# A helical minibinder against a Flavobacteriaceae ASCH domain protein

The target is an ASCH domain-containing protein from Flavobacteriaceae. Its binding site combines strands and helices with the loops between them, and presents aliphatic and aromatic side chains alongside polar and charged groups.

Target sequence: MNKKISPENILLISVKPEFAEKILRGEKTIELRKSAPKKVDIEDYILIYVTSPVKELWGICKINKIIKDNPVNFWNNHGSKTGVSESQFKSYYKTNKNAFGIELKEIRNFSKFSIELKHLKKAFPTFMPPQTYSYVKRNQINFGILKQILNKIEDKPIFNKGG

The binder is a 74-residue miniprotein that meets this site with three helices.

Starting binder sequence: NDSPAARQLKAGFQRFLKILGLDSRKMSPEDIVDRADLFLILYQNEKGRQVSDEEMKAFAALIEQLSRESEAAQ

Predicted complex (target, then binder):
Amino acid sequence: MNKKISPENILLISVKPEFAEKILRGEKTIELRKSAPKKVDIEDYILIYVTSPVKELWGICKINKIIKDNPVNFWNNHGSKTGVSESQFKSYYKTNKNAFGIELKEIRNFSKFSIELKHLKKAFPTFMPPQTYSYVKRNQINFGILKQILNKIEDKPIFNKGG
Amino acid sequence: NDSPAARQLKAGFQRFLKILGLDSRKMSPEDIVDRADLFLILYQNEKGRQVSDEEMKAFAALIEQLSRESEAAQ
Repeated sequence: MNKKISPENILLISVKPEFAEKILRGEKTIELRKSAPKKVDIEDYILIYVTSPVKELWGICKINKIIKDNPVNFWNNHGSKTGVSESQFKSYYKTNKNAFGIELKEIRNFSKFSIELKHLKKAFPTFMPPQTYSYVKRNQINFGILKQILNKIEDKPIFNKGG
Repeated sequence: NDSPAARQLKAGFQRFLKILGLDSRKMSPEDIVDRADLFLILYQNEKGRQVSDEEMKAFAALIEQLSRESEAAQ
């Protein structure tokens, strides 16, 4: 039943603006890679960094599953979810025996906040956007804890000022 | 009363907002909570450790305070 409890890793990925927009709109639910990231698994978080010219952190989501198949089968079964054309897909895997996909769920869109790389590095000097992806340690914080504050505020509002 | 670590965490979030050019009084409670979640991820990575239960309790109290002040300012 219980797995070894170890620090979770967060997958920090770099995505081109066109594809990041598709992810945030729900049009692209599978991110393509040439290998499976070994230090993350289902239900781990992904931070989405959007490359030049944007250079911003735009979102967070979860890994729904990691898909491995030969490129022909991968395209036939999953191509519509990749956000790329068939020719782009074939070119990407031209010399690869396997295609890897990271299926995404529970997308939180931060793009409205304009979290620029320069400000992110000022706040967190060791932050480095990856060439393709990297790992960020996440020690066992449950996002649900802070969301409970929203319920408390709705249940017991501060008295109306004018009302 | 807050430990030194709890005070550092809370001050770190206030600084994070200032660096981003954000005023919590002009943010919705949901926006504040979203930024707090992201901050915790990045803070723990930078520190190389998990925040303690005590730190988290103090931080949640800060986020609740800022969220209520935000609603009062609307």

All structures and outcomes here are computed, not measured: each verdict on binding comes from assessing a predicted interface. Every mutant is made from the best design so far and compared with it, and mutations always refer to the binder.

## Helices 1 and 2 and the target's F124 loop

The first mutant is E46A. In helix 2, E46 rests against target F124 and T126 and hydrogen-bonds to both the side chain and the backbone of T126. Predicted affinity falls steeply, and the starting design is kept. No reliable complex emerges. Alanine is probably too short to reach this loop, although the result does not show whether the packing or the hydrogen bonding matters more.

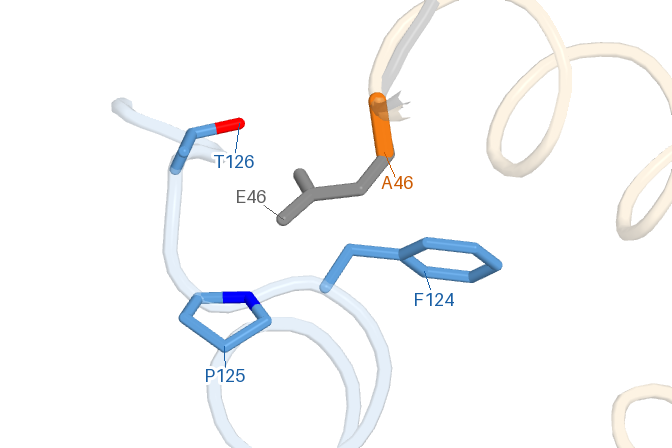
E46A is overlaid on the earlier pose near target F124, P125 and T126, with the old side chain gray, the new one orange and target residues blue. Here and below, any dashes link polar atoms that lie close in one sampled model; the text goes by what most predictions agree on, which may be fewer bonds.

E46I offers the same target residues, F124 and T126, a larger hydrophobic side chain. It too ranks far worse and is dropped. The binding mode is again uncertain, so hydrophobicity alone seems insufficient. Isoleucine branches close to the backbone and may lack the reach and flexibility of glutamate.

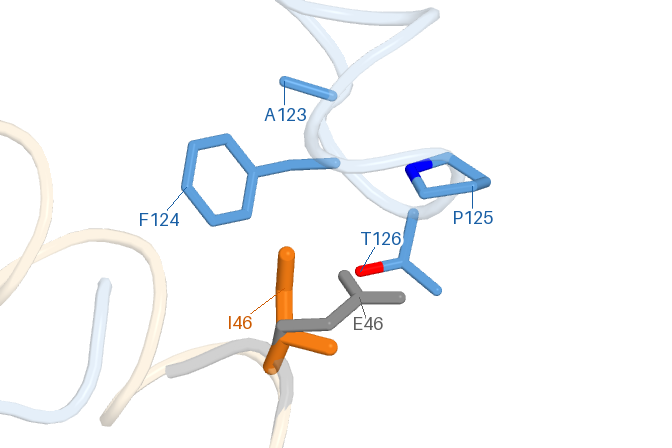
E46I is overlaid on the earlier pose beside target A123, F124, P125 and T126.

D37N/L38I/F39V/F59A alters the middle of helix 2 and a position in helix 3. D37 forms a salt bridge with target R108 and touches F143, L38 lies against target L57 and F110, F39 meets target F124, and F59 meets target L146. The mutant comes out far behind in the prediction and is discarded. N37 contacts target F143 and L146 without the salt bridge, I38 trades target L57 for L47, V39 only grazes target F124, and A59 has no lasting contact. Shrinking both phenylalanines and adding β-branched residues to a helix could loosen the fold and the interface, but no single mutation can be blamed.

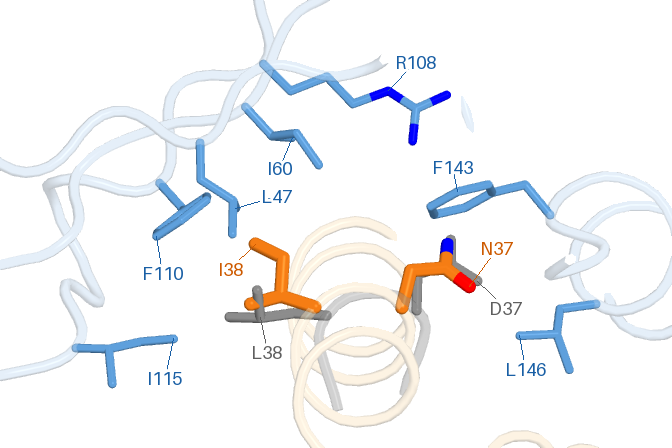
L38I and D37N are shown among target L47, I60, R108, F110, I115, F143 and L146.

F16W/K18R/D37A/K57D involves all three helices. F16, in helix 1, touches target A123 and F124, while D37 pairs with target R108 and lies against F143. Binder K18 and K57 have no stable contact with the target. Predicted affinity rises, and this mutant becomes the best design so far. W16 retains the old contacts and extends to target I115 and L120, suggesting that the larger ring covers this hydrophobic patch more fully. A37 still touches target F143, while R18 and D57 stay clear of the target. Tryptophan is a plausible source of the gain, though it is not tested alone, and the salt bridge at position 37 is dispensable in this combination.

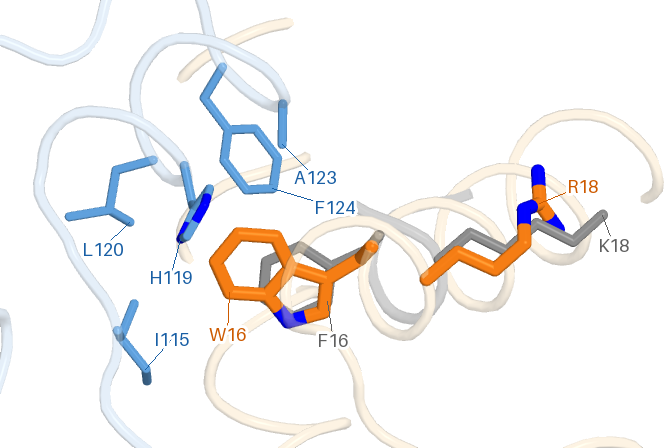
F16W and K18R are shown with target I115, H119, L120, A123 and F124.

## Helix 3 and the length of helix 2

S67I enlarges a helix 3 residue that only brushes target I149 and I153. The mutation is expected to hurt binding badly and is not retained. I67 does settle against target I153, but binder L40 loses contact with target I141. The bulkier, branched side chain may disturb how the helices sit together, costing more than the local contact provides.

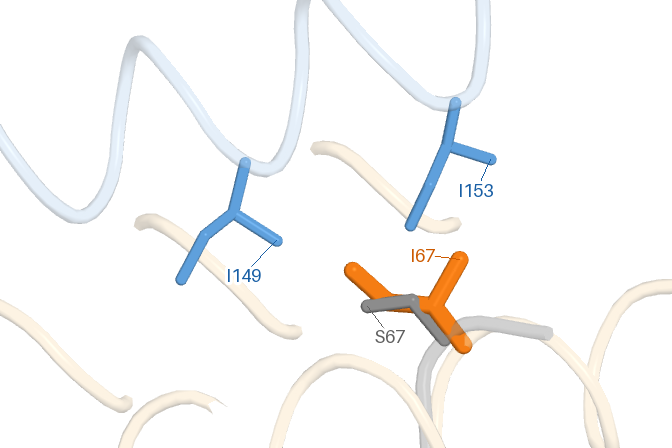
S67I is shown next to target I149 and I153.

E46R reverses the charge of the glutamate that contacts target F124 and hydrogen-bonds to T126. This mutant ranks far worse, so E46 stays. The prediction yields no dependable arrangement of the two chains. Arginine has ample length, but its large, positive end group may be a poor match for this loop.

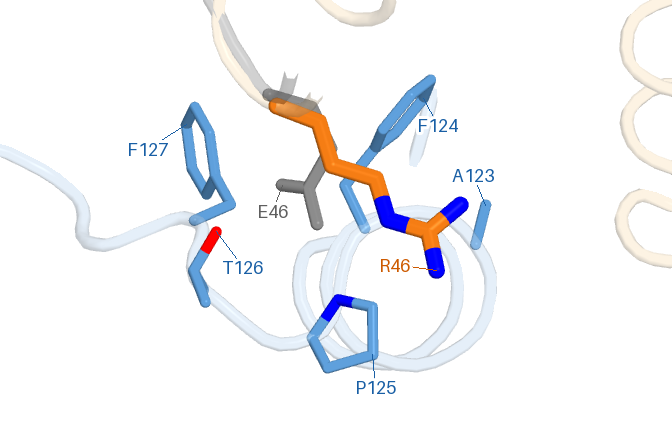
E46R is shown beside the target segment from A123 to F127.

In I19P/E30Q/D34G/N45H, all the replaced residues contact the target. I19, in helix 1, lies against target H119, K122 and A123. Along helix 2, E30 touches target L150, D34 pairs with target R108 and touches F110, and N45 meets target V136 while hydrogen-bonding to the K137 backbone. Predicted affinity falls sharply, and the set is rejected. Without a trustworthy complex, the cause cannot be located. Proline and glycine both tend to destabilize helices, and the polar contacts of D34 and N45 are also put at risk.

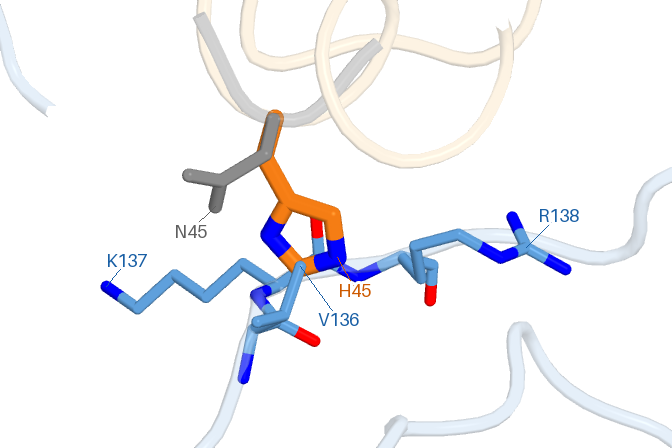
N45H is overlaid on the earlier pose near target V136, K137 and R138.

R35L replaces a helix 2 arginine that lies against target F110 and F113 and hydrogen-bonds to the backbone of each. The mutant comes out far ahead in the prediction and takes over as the best design so far. L35 keeps contact with both phenylalanines without the hydrogen bonds. Elsewhere, binder L20 gains contact with target H119, and binder E71 with target I153. The mutation is made alone, so the gain belongs to it. Leucine probably suits this aromatic surface because it supplies compact hydrophobic packing without partly burying a charge near target R108 and K112.

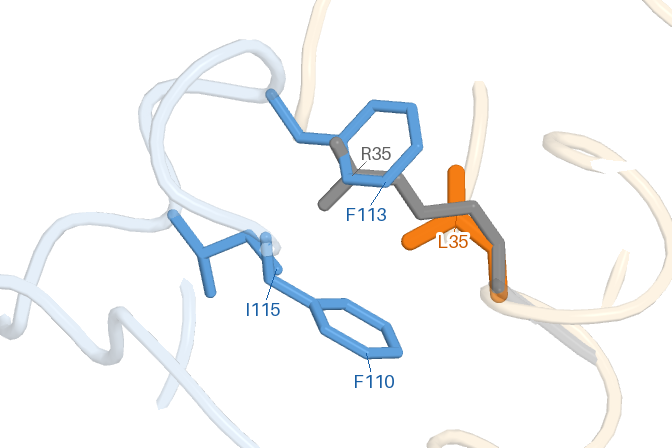
R35L is shown with target F110, F113 and I115.

## Around the target's N139 loop and C-terminal helix

I41F/M56L/E64F/S67V combines a mutation in helix 2 with three in helix 3. I41 sits among target I10, L47, I141 and F143, and M56 touches target I145 and L146. E64 lies against target I149 and forms a salt bridge with K152, while S67 skims target I149 and I153. The combination ranks far worse and is set aside. F41 keeps target I10 and L47 but exchanges I141 and F143 for N139. L56 loses steady contact, F64 moves to target I153 without the salt bridge, and V67 hardly reaches that residue. Binder L35 also leaves target F110. The spread of losses suggests a shifted fit, with no one mutation identifiable as the cause.

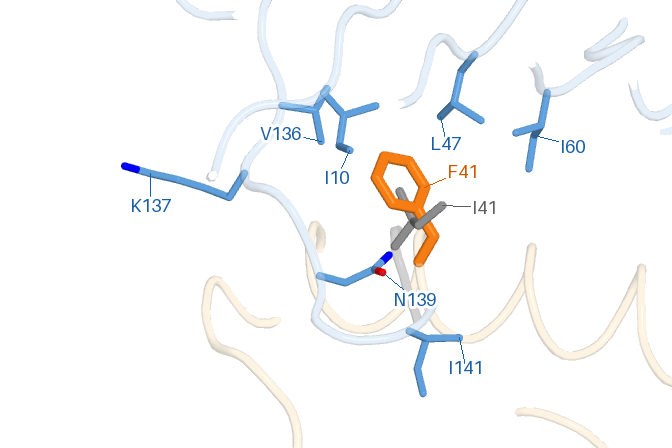
I41F is shown among target I10, L47, I60, V136, K137, N139 and I141.

A36L enlarges a helix 2 alanine that makes only glancing contact with target L146. Predicted affinity falls, and alanine is retained. L36 gets no better hold on L146, while binder E30, V33 and L35 lose their contacts with target L150, L146 and F110, respectively. The extra volume seems to displace the helix without filling a useful space.

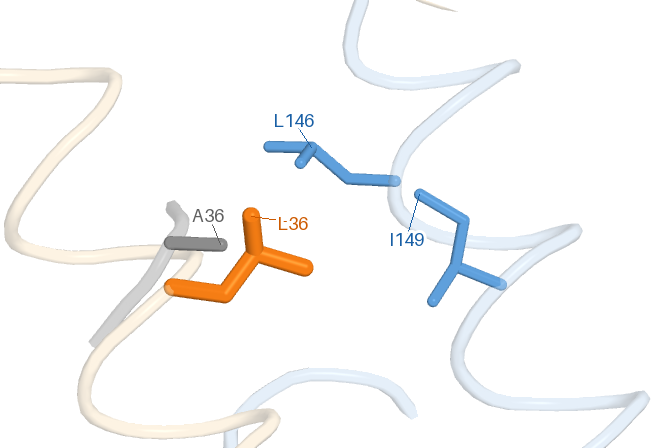
A36L is shown near target L146 and I149.

R49L lies in the loop after helix 2, where the arginine just brushes target N139. The mutant ranks about level and is not adopted. L49 has no persistent target contact, and binder Q50 loses its hydrogen bond to the backbone of target Q140. Neither interaction appears to contribute much.

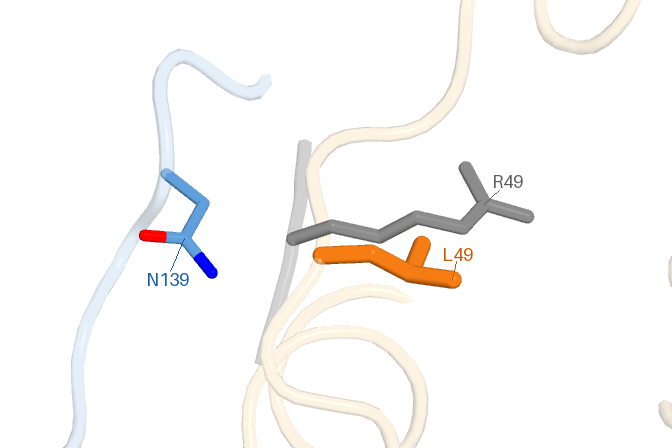
R49L is shown beside target N139.

M27I/D34K/Q44W/D57V changes a loop residue and positions in helices 2 and 3. M27 grazes target F113, and D34 pairs with target R108 while touching F110. Q44 hydrogen-bonds to the backbone of target R138 and N139 and lies against N139 and I141, whereas binder D57 has no regular partner on the target. The mutant comes out behind in the prediction and is not carried forward. K34 still touches target F110 but trades the salt bridge for a hydrogen bond to the target N109 backbone. W44 turns to target F143 and L146, I27 and V57 make no steady contact, and binder L35 slips off target F110. The new packing may fail to repay the lost polar interactions, though the effects cannot be separated.

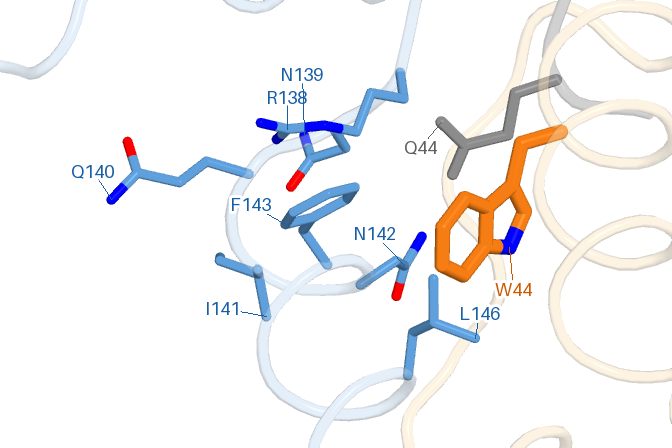
Q44W is shown with the target segment from R138 to F143 and with L146.

D34I/L42S/E46N/E64Y replaces D34 and E64, the salt-bridge partners of target R108 and K152. It also changes L42, which rests on target F124 and F127, and E46, which meets target F124 and T126. These mutations are expected to hurt binding severely, and none is kept. No convincing complex is predicted. Removing the salt bridges while shortening the side chains facing target F124 probably weakens several parts of the interface at once.

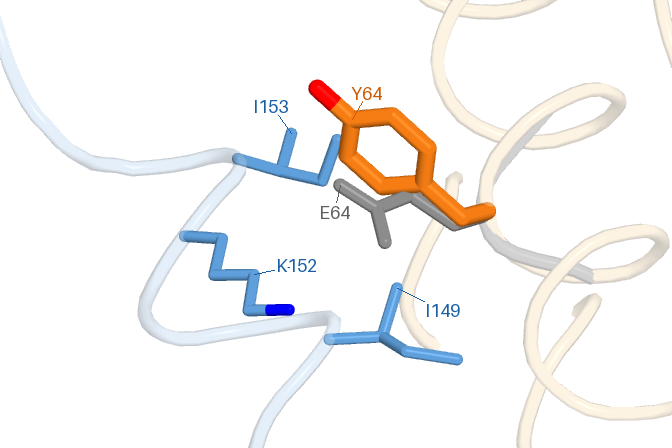
E64Y is overlaid on the earlier pose near target I149, K152 and I153.

## The rim and center of the site

Q50E puts a charge on a loop residue that touches target N139 and Q140 and hydrogen-bonds to the Q140 backbone. Predicted affinity is essentially unchanged, and Q50 remains. E50 preserves the packing but not the hydrogen bond, which agrees with R49L in suggesting that this bond matters little.

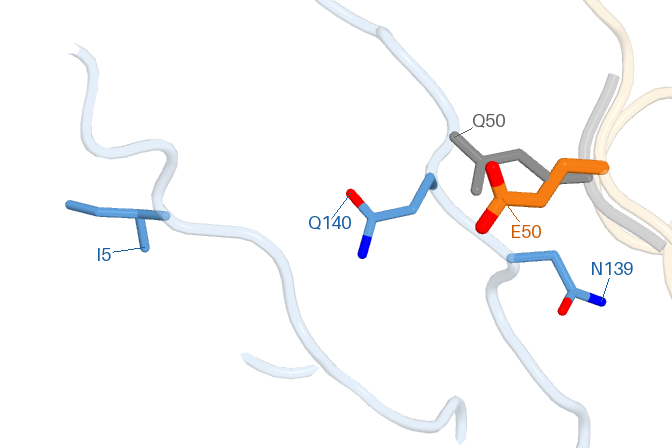
Q50E is shown with target I5, N139 and Q140.

R15D reverses a charge in helix 1, where R15 makes only slight contact with target K122 and A123. The mutant comes out roughly even in the prediction, leaving the best design so far in place. D15 forms no salt bridge with K122 or any other stable target contact. Binder R18 now approaches the like charge of K122, while binder Q44 and the I41 backbone gain hydrogen bonds to target N139. Position 15 is probably too peripheral for its charge to count for much.

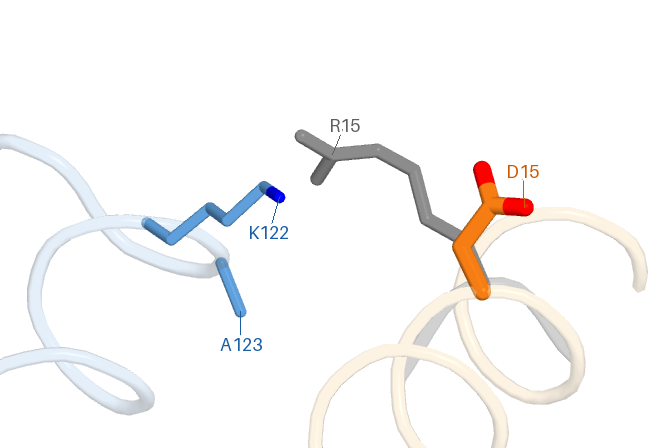
R15D is shown near target K122 and A123.

E46M substitutes methionine for the glutamate that lies against target F124 and hydrogen-bonds to T126. It ranks about the same, and glutamate is kept. M46 maintains contact with F124 without any hydrogen bond to T126, so those bonds are not indispensable. Glutamate and methionine are both unbranched near the backbone and similar in length. That shape may be what the loop needs, since alanine and asparagine are shorter, isoleucine is β-branched, and arginine is longer and positively charged.

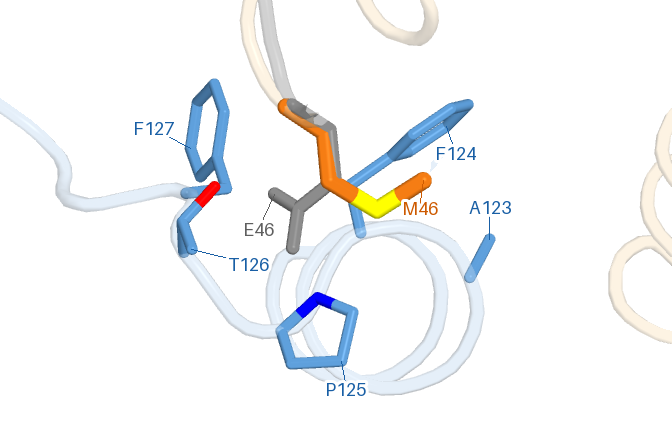
E46M is shown beside the target segment from A123 to F127.

L38F introduces a ring at the center of helix 2, where leucine nestles among target L47, L57, I60 and F110. Predicted affinity falls, so L38 is retained. F38 reaches target I115 but loses target I60, and binder L35 parts from target F110. New contacts from binder M27 to target F113 and binder V33 to target I149 do not compensate. The pocket appears better matched to leucine than to a larger, flat side chain.

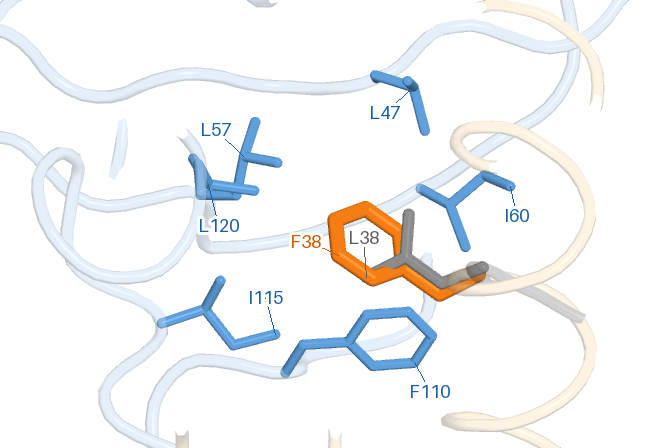
L38F is shown among target L47, L57, I60, F110, I115 and L120.

## The interface as a whole

The best design overall carries F16W/K18R/R35L/D37A/K57D. It ranks far better than the starting design, and its interface is predicted with confidence.

Final binder sequence: NDSPAARQLKAGFQRWLRILGLDSRKMSPEDIVDLAALFLILYQNEKGRQVSDEEMDAFAALIEQLSRESEAAQ

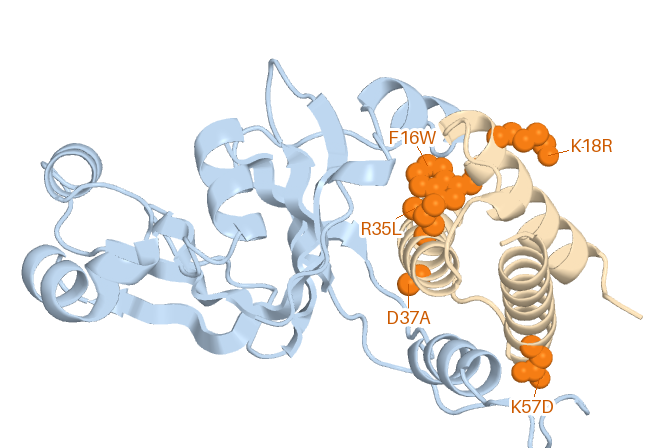
The final complex is shown with the target pale blue, the binder pale orange and the side chains that differ from the start as orange spheres.

The predictions favor a binder that lays closely fitted hydrophobic side chains along helix 2. The clearest preference is for leucine over arginine at position 35, against target F110 and F113. Leucine also suits the pocket at 38, while I41 meets target I10, L47, I141 and F143, and F39 and L42 cover target F124. In helix 1, tryptophan at 16 spans target I115, L120, A123 and F124, although its support comes from a combined mutant. Position 46 is best served by glutamate or methionine reaching target F124.

Around this core, the favored design retains salt bridges from D34 and E64 to target R108 and K152, and hydrogen bonds from Q44 and N45 to the target backbone between K137 and N139. These positions change only in combinations, so their individual value is uncertain. Positions 15, 49 and 50 tolerate the substitutions tried. The predictions argue against extra bulk at 36, 38 and 67, against alanine, isoleucine or arginine at 46, and, less directly, against proline or glycine in the contacting helices.